# Side-chain preferences of a nanobody designed against a DUF433 protein

The target, a bacterial DUF433 domain-containing protein, has the sequence: MEHKRIDVNPGIMFGKPIIKGTRITVEHILRKLAGGMTADEIIKDHPHLKPEDIFAAERFAADYLAQEEIVFASGSKL

The starting nanobody has the sequence: QVKLEESGGGLVQAGGSLRLSCAASGSTFRIDIMGWFRQAPGKEREFVADIALGDSSTYYADSVKGRFTIYRDNYKNTVYLQMNSLKPEDTAVYYCNAQDFRNYKTYWGQGTQVTVSS

The predicted pose of the binder on its target:
Amino acid sequence: MEHKRIDVNPGIMFGKPIIKGTRITVEHILRKLAGGMTADEIIKDHPHLKPEDIFAAERFAADYLAQEEIVFASGSKL
Amino acid sequence: QVKLEESGGGLVQAGGSLRLSCAASGSTFRIDIMGWFRQAPGKEREFVADIALGDSSTYYADSVKGRFTIYRDNYKNTVYLQMNSLKPEDTAVYYCNAQDFRNYKTYWGQGTQVTVSS
């Protein structure tokens, strides 16, 4: 599955999946959601995120759990 | 439990320079990232730049690359935004932002006004 809003960069957050163009990890977004924050509240904390970025983090996690082939924005594979 | 205090804003002519400061106090050992956002009247708050306190790596919005530089003071929990070649489009309230990535906490300053006259 392609994840055009998700990237990995070894020099950023130790290569953890991030929202492309930011330092915000997919994990960080998921942890805030799991803690009860809404997408709007997360965007208030991280105003450079868009609602589509929150959805992208959730879809990445779903595809990861489903053991789908993951292709990042850079074109590299998980 | 983290307080952020901005300073250094003001009025400057186009082409001029300003340096913003943001001092963090409180439980500052938990801060992983410090940076700046800005908000012009009638617009959404937008990202300007940030710096990771662990390795000093920096990120910039495309609109400010080459003109603005973010850096930190090794002796204080303070980050600076050096703003050069200022344009009227840089006029905004500049907000300091701090992120605690381990506890998933976000902190904001009260903002400092930057006005660039043509």

Residues are numbered sequentially along each chain, without an antibody scheme. The site spans loops and helices of the target. Binder Ile33 in CDR1 and Asp50, Ser57 and Tyr59 in CDR2 meet the target's Arg23 and nearby loop residues. CDR3 reaches target Met13, Ile24 and the helical His28, Arg31, Lys32 and Asp45, while framework residues cover target Pro47 and His48.

All structures and binding outcomes here are computed, and none is measured. Each variant is built on the best design so far, the incumbent, and its changes are discarded unless it takes that place.

## CDR2 and CDR3 across the site

The predicted interface of Ser57Tyr/Tyr59Glu is worse than that of the incumbent, the starting design. The variant cannot be placed reliably on the target. It gives up the serine that hydrogen-bonds to target Arg23 and puts a charge where a ring lay against target Ile12, Gly21 and Thr22. Either could be responsible.

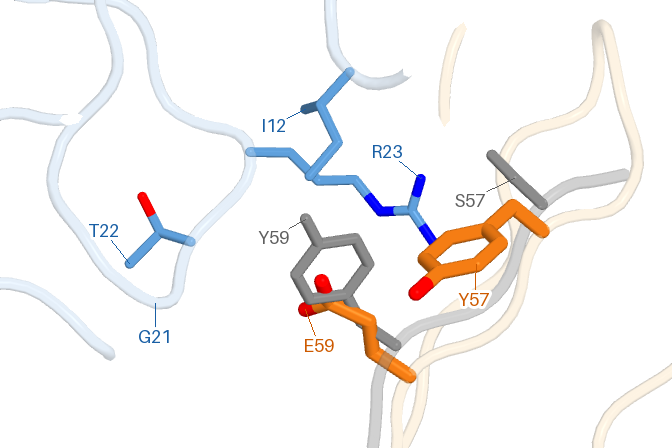
Ser57Tyr/Tyr59Glu beside target Ile12, Gly21, Thr22 and Arg23, with old side chains gray, new ones orange and target residues blue. Each close-up shows one of several predicted models, with close polar atoms joined by dashes; the text goes by what most predictions agree on, which may be fewer bonds.

For Tyr59Ile/Phe101Asn, binding is expected to rise, and both changes are kept. Binder Ile59 rests on target Thr22 and Arg23. In CDR3, Asn101 trades the phenylalanine's contact with target Met13, Ile24 and His28 for a hydrogen bond to His28. Binder Tyr104 gains a bond to target Glu27, while binder Gln99 loses one to the target's Asp45 backbone. Smaller side chains may seat the loops better, although their contributions cannot be separated here.

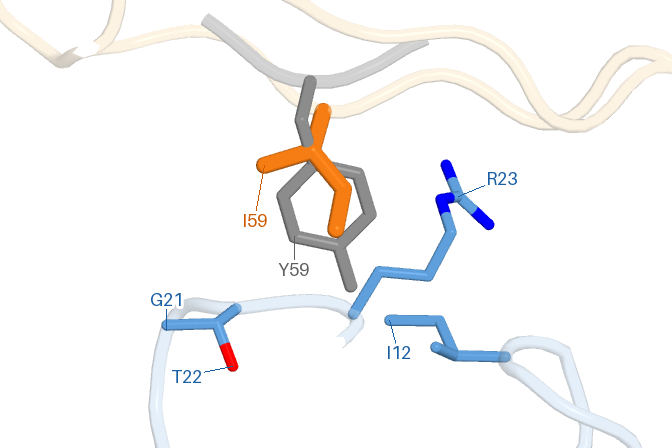
Tyr59Ile with target Ile12, Gly21, Thr22 and Arg23.

The predicted affinity of Asp50Asn/Tyr104Arg trails far behind the incumbent's, and no dependable pose emerges. Neutral asparagine cannot reproduce the aspartate's salt bridge to target Arg23. Arginine, meanwhile, replaces a ring lying along target His28, Arg31 and Lys32, where another positive charge would plausibly be repelled.

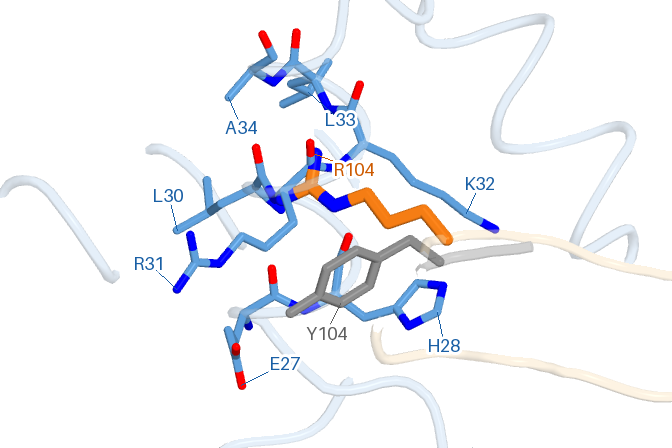
Tyr104Arg laid onto the earlier design's pose, near target Glu27, His28, Arg31 and Lys32.

Asp50Glu/Asn101Asp gives a poorer modelled interface than the incumbent. Binder Glu50 retains the salt bridge to target Arg23 but no longer packs against it, and binder Asp101 still bonds to target His28. The longer acid may fit less snugly, or the added charge at 101 may be unwelcome.

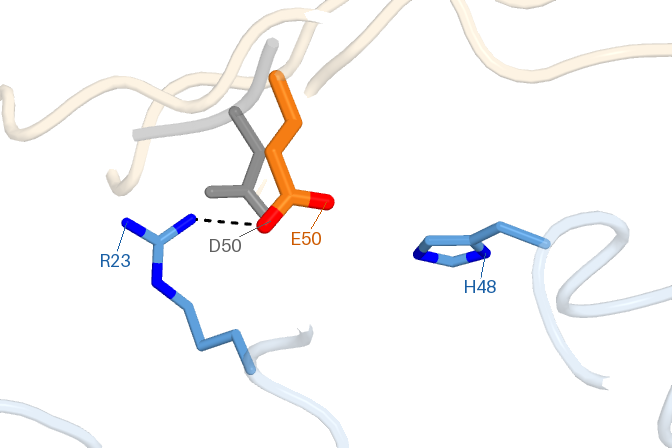
Asp50Glu with target Arg23 and His48.

With Asp50Leu/Ile59Leu, expected binding falls steeply and the binding mode becomes uncertain. Leucine at 50 offers target Arg23 no countercharge. This seems a likelier cause than the change of branching at 59, against target Thr22 and Arg23, but neither is tested alone.

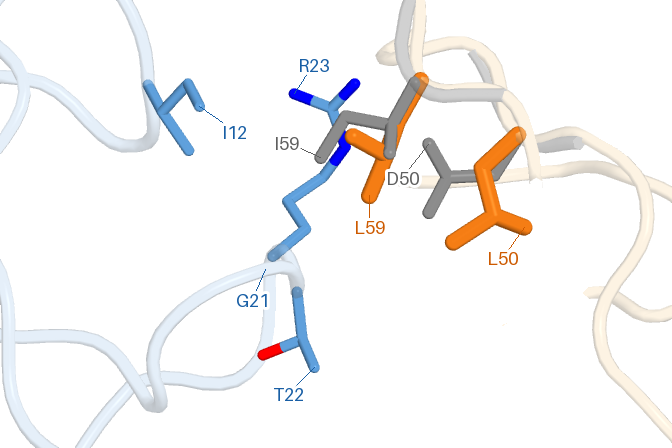
Asp50Leu/Ile59Leu superposed on the earlier pose, beside target Ile12, Gly21, Thr22 and Arg23.

Asn97Ile also confers a far lower predicted affinity, without a trustworthy pose. Binder Asn97, at the base of CDR3, only grazes target Asp45, so its contacts do not explain the loss. It may instead support the loop's shape.

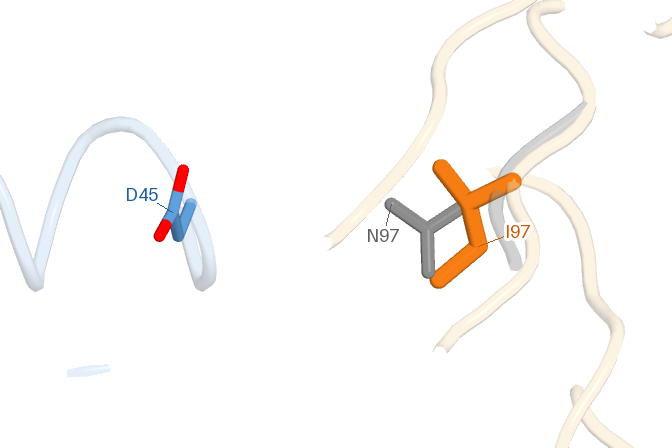
Asn97Ile overlaid on the earlier pose, near target Asp45.

## CDR1 and target Arg23

The modelled interface of Ile33Tyr/Gly54Ser is better than the incumbent's, and both changes carry forward. Binder Tyr33 lies against target Arg23, as the isoleucine did, and an aromatic face suits arginine's flat, charged end. Position 54 in CDR2 makes no lasting contact before or after. The gain comes despite lost hydrogen bonds from binder Asn101, Tyr104 and Thr106 to target His28, Glu27 and Lys32, respectively.

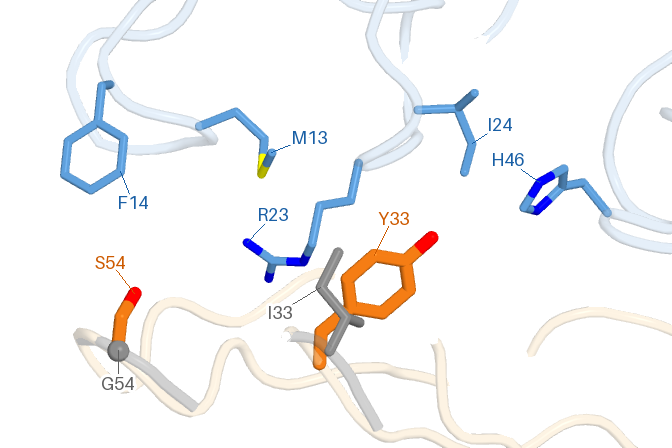
Ile33Tyr/Gly54Ser with target Met13, Phe14, Arg23, Ile24 and His46.

For Tyr33Thr/Asp50Asn, the model expects binding to drop sharply and finds no convincing placement. Target Arg23 loses both the neighbouring ring and its acidic partner, which probably leaves it poorly accommodated.

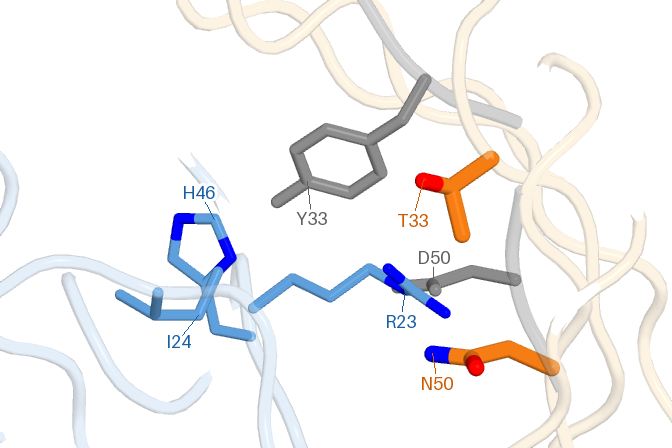
Tyr33Thr/Asp50Asn near target Arg23, Ile24 and His46.

The computed affinity of Tyr33Gln falls below the incumbent's. Glutamine still touches target Arg23, so contact alone is not enough. This single change suggests that tyrosine's broad, rigid surface matters.

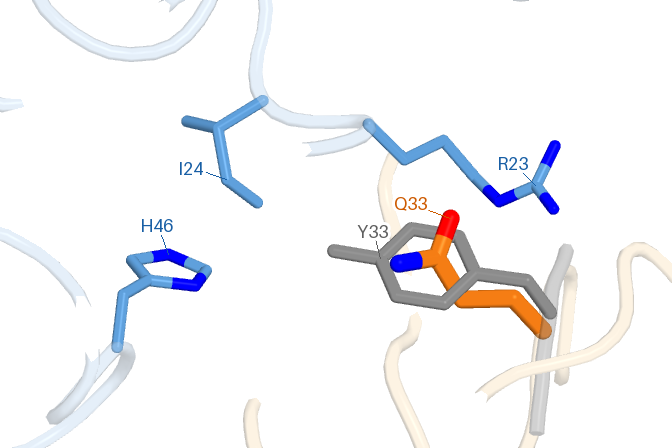
Tyr33Gln near target Arg23, Ile24 and His46.

## The target's Gly21–Arg23 loop and helical face

Ile59Tyr/Asn101Phe, which restores two starting residues, has a much worse predicted interface than the incumbent. Binder Ile59 by now touches target Ile12, Thr22 and Arg23. Tyrosine exchanges the Arg23 contact for packing and a backbone hydrogen bond at target Gly21, and binder Phe101 reaches target Met13 as well as His28. Further contacts appear elsewhere, but binder Ser57 loses a hydrogen bond to target Arg23. The larger rings may disturb the fit.

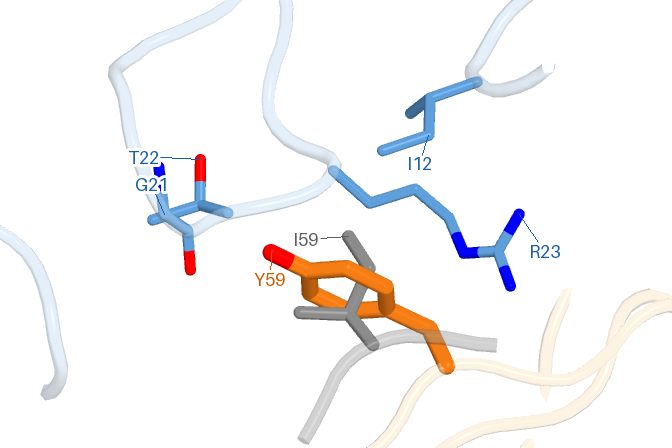
Ile59Tyr against target Ile12, Gly21, Thr22 and Arg23.

Binding is expected to fall far with Ile51Gly/Ile59Tyr. Binder Tyr59 keeps the isoleucine's partners, adds target Gly21 and bonds to the target's Thr22 backbone, while CDR3 gains hydrogen bonds. These additions do not explain a loss. Position 51 only brushes target Arg23 in either form, although glycine could loosen CDR2.

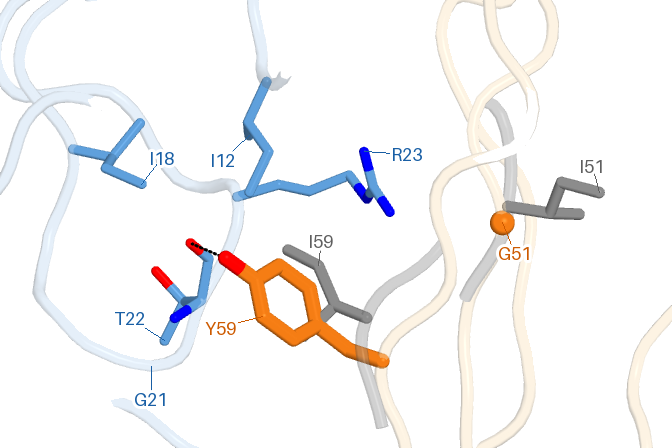
Ile51Gly/Ile59Tyr with target Ile12, Ile18, Gly21, Thr22 and Arg23.

The predicted affinity of Ala52Pro/Gln99Thr roughly equals that of the incumbent, which stays. Proline in CDR2 makes fuller contact with target Arg23 than alanine, and binder Thr99, like the glutamine, only skims target His28 and His46. Binder Asn101, Tyr104 and Thr106 gain hydrogen bonds to target His28, Arg31 and Lys32, with no evident net benefit.

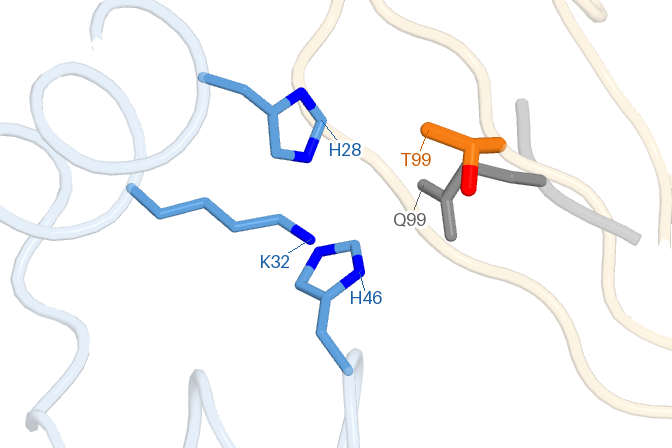
Gln99Thr near target His28, Lys32 and His46.

The modelled interface of Ile59Tyr/Thr106Val is far poorer than the incumbent's. Binder Tyr59 bonds to the backbone of target Gly21 and Thr22, and Val106 in CDR3 meets target Asp45 as threonine did. The contacts offer no clear cause, but tyrosine at 59 again accompanies a large loss.

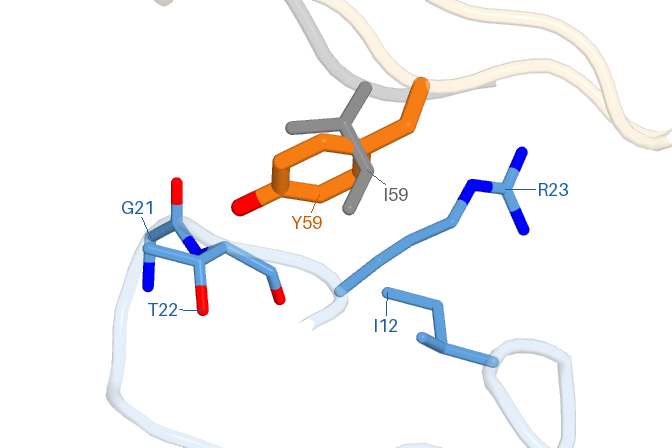
Ile59Tyr beside target Ile12, Gly21, Thr22 and Arg23.

## CDR3 near target Asp45 and His46

For Gln99Met/Asn101Phe, expected binding declines steeply. Methionine turns a glancing contact with target His46 into packing, and phenylalanine adds target Met13 to the His28 contact. Both replace amides with larger nonpolar groups, which may suit these histidine-bearing surfaces poorly.

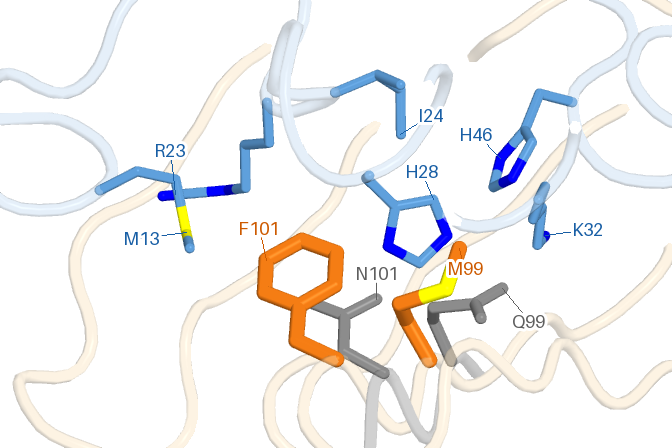
Gln99Met/Asn101Phe with target Met13, Arg23, Ile24, His28, Lys32 and His46.

The predicted affinity of Thr106Val alone exceeds the incumbent's, and the change is adopted. Valine, similar in shape but lacking the hydroxyl, still rests on target Asp45, and binder Gln99 regains its bond to that residue's backbone. CDR3 may therefore sit slightly differently. Since Ile59Tyr/Thr106Val differs from this variant only at 59, its loss can be traced to the tyrosine.

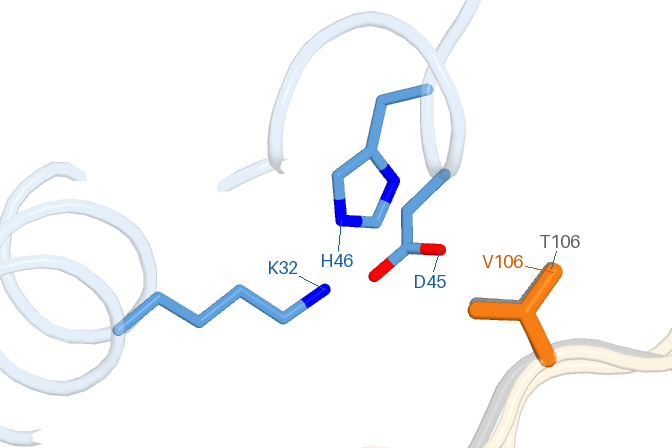
Thr106Val with target Lys32, Asp45 and His46.

Repeated on this incumbent, Gln99Met/Asn101Phe gives a far worse predicted interface. Binder Met99 lies against target His46 but cannot keep glutamine's bond to the target's Asp45 backbone. Binder Phe101 spreads over target Met13, Ile24 and His28, and this added nonpolar contact apparently fails to compensate.

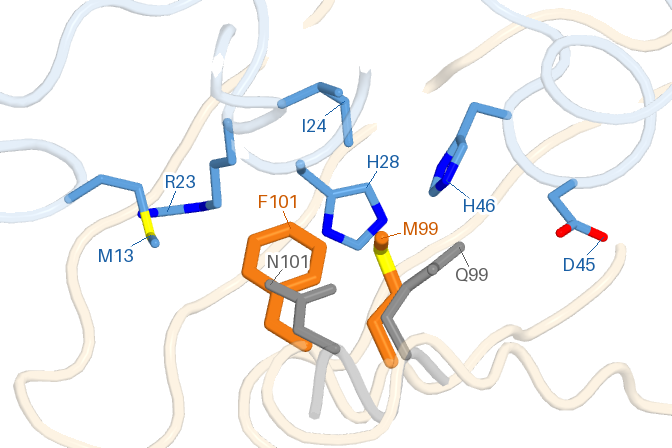
Gln99Met/Asn101Phe among target Met13, Arg23, Ile24, His28, Asp45 and His46.

## What the target favors

The best design carries Ile33Tyr/Gly54Ser/Tyr59Ile/Phe101Asn/Thr106Val. It is predicted to bind far better than the starting design, with moderate confidence in its interface.

Its sequence is: QVKLEESGGGLVQAGGSLRLSCAASGSTFRIDYMGWFRQAPGKEREFVADIALSDSSTIYADSVKGRFTIYRDNYKNTVYLQMNSLKPEDTAVYYCNAQDNRNYKVYWGQGTQVTVSS

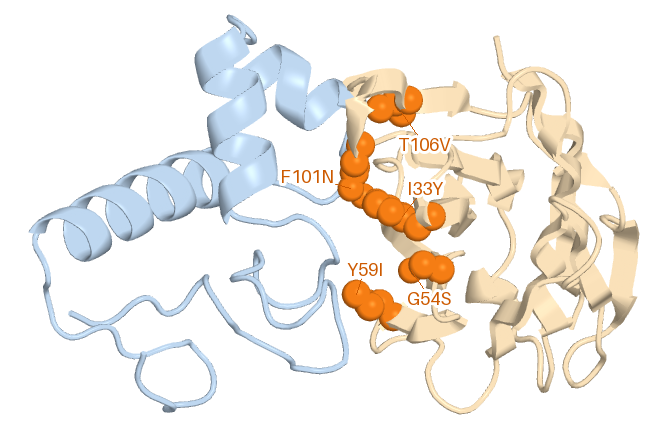
The final complex, with the target pale blue, the binder pale orange and side chains that differ from the start as orange spheres.

The predictions favor surrounding target Arg23 with an aromatic ring at binder position 33, a short acid at 50 and a hydrogen-bonding serine at 57. At 59 they prefer compact, nonpolar isoleucine to tyrosine, despite the latter's backbone hydrogen bonds.

In CDR3, the favored binder keeps amides at 97, 99 and 101, tyrosine at 104 along target His28, Arg31 and Lys32, and valine at 106 against target Asp45. Framework Phe37, Phe47 and Trp108 cover target Pro47 and His48, although they are never varied.

The predictions argue against isoleucine at binder position 97, glutamine at 33 and tyrosine at 59. On evidence from paired changes only, they also discourage replacing binder Asp50, placing a positive charge at 104, or introducing bulky nonpolar residues at 99 and 101. Throughout, additional contacts are an unreliable guide to better predicted binding.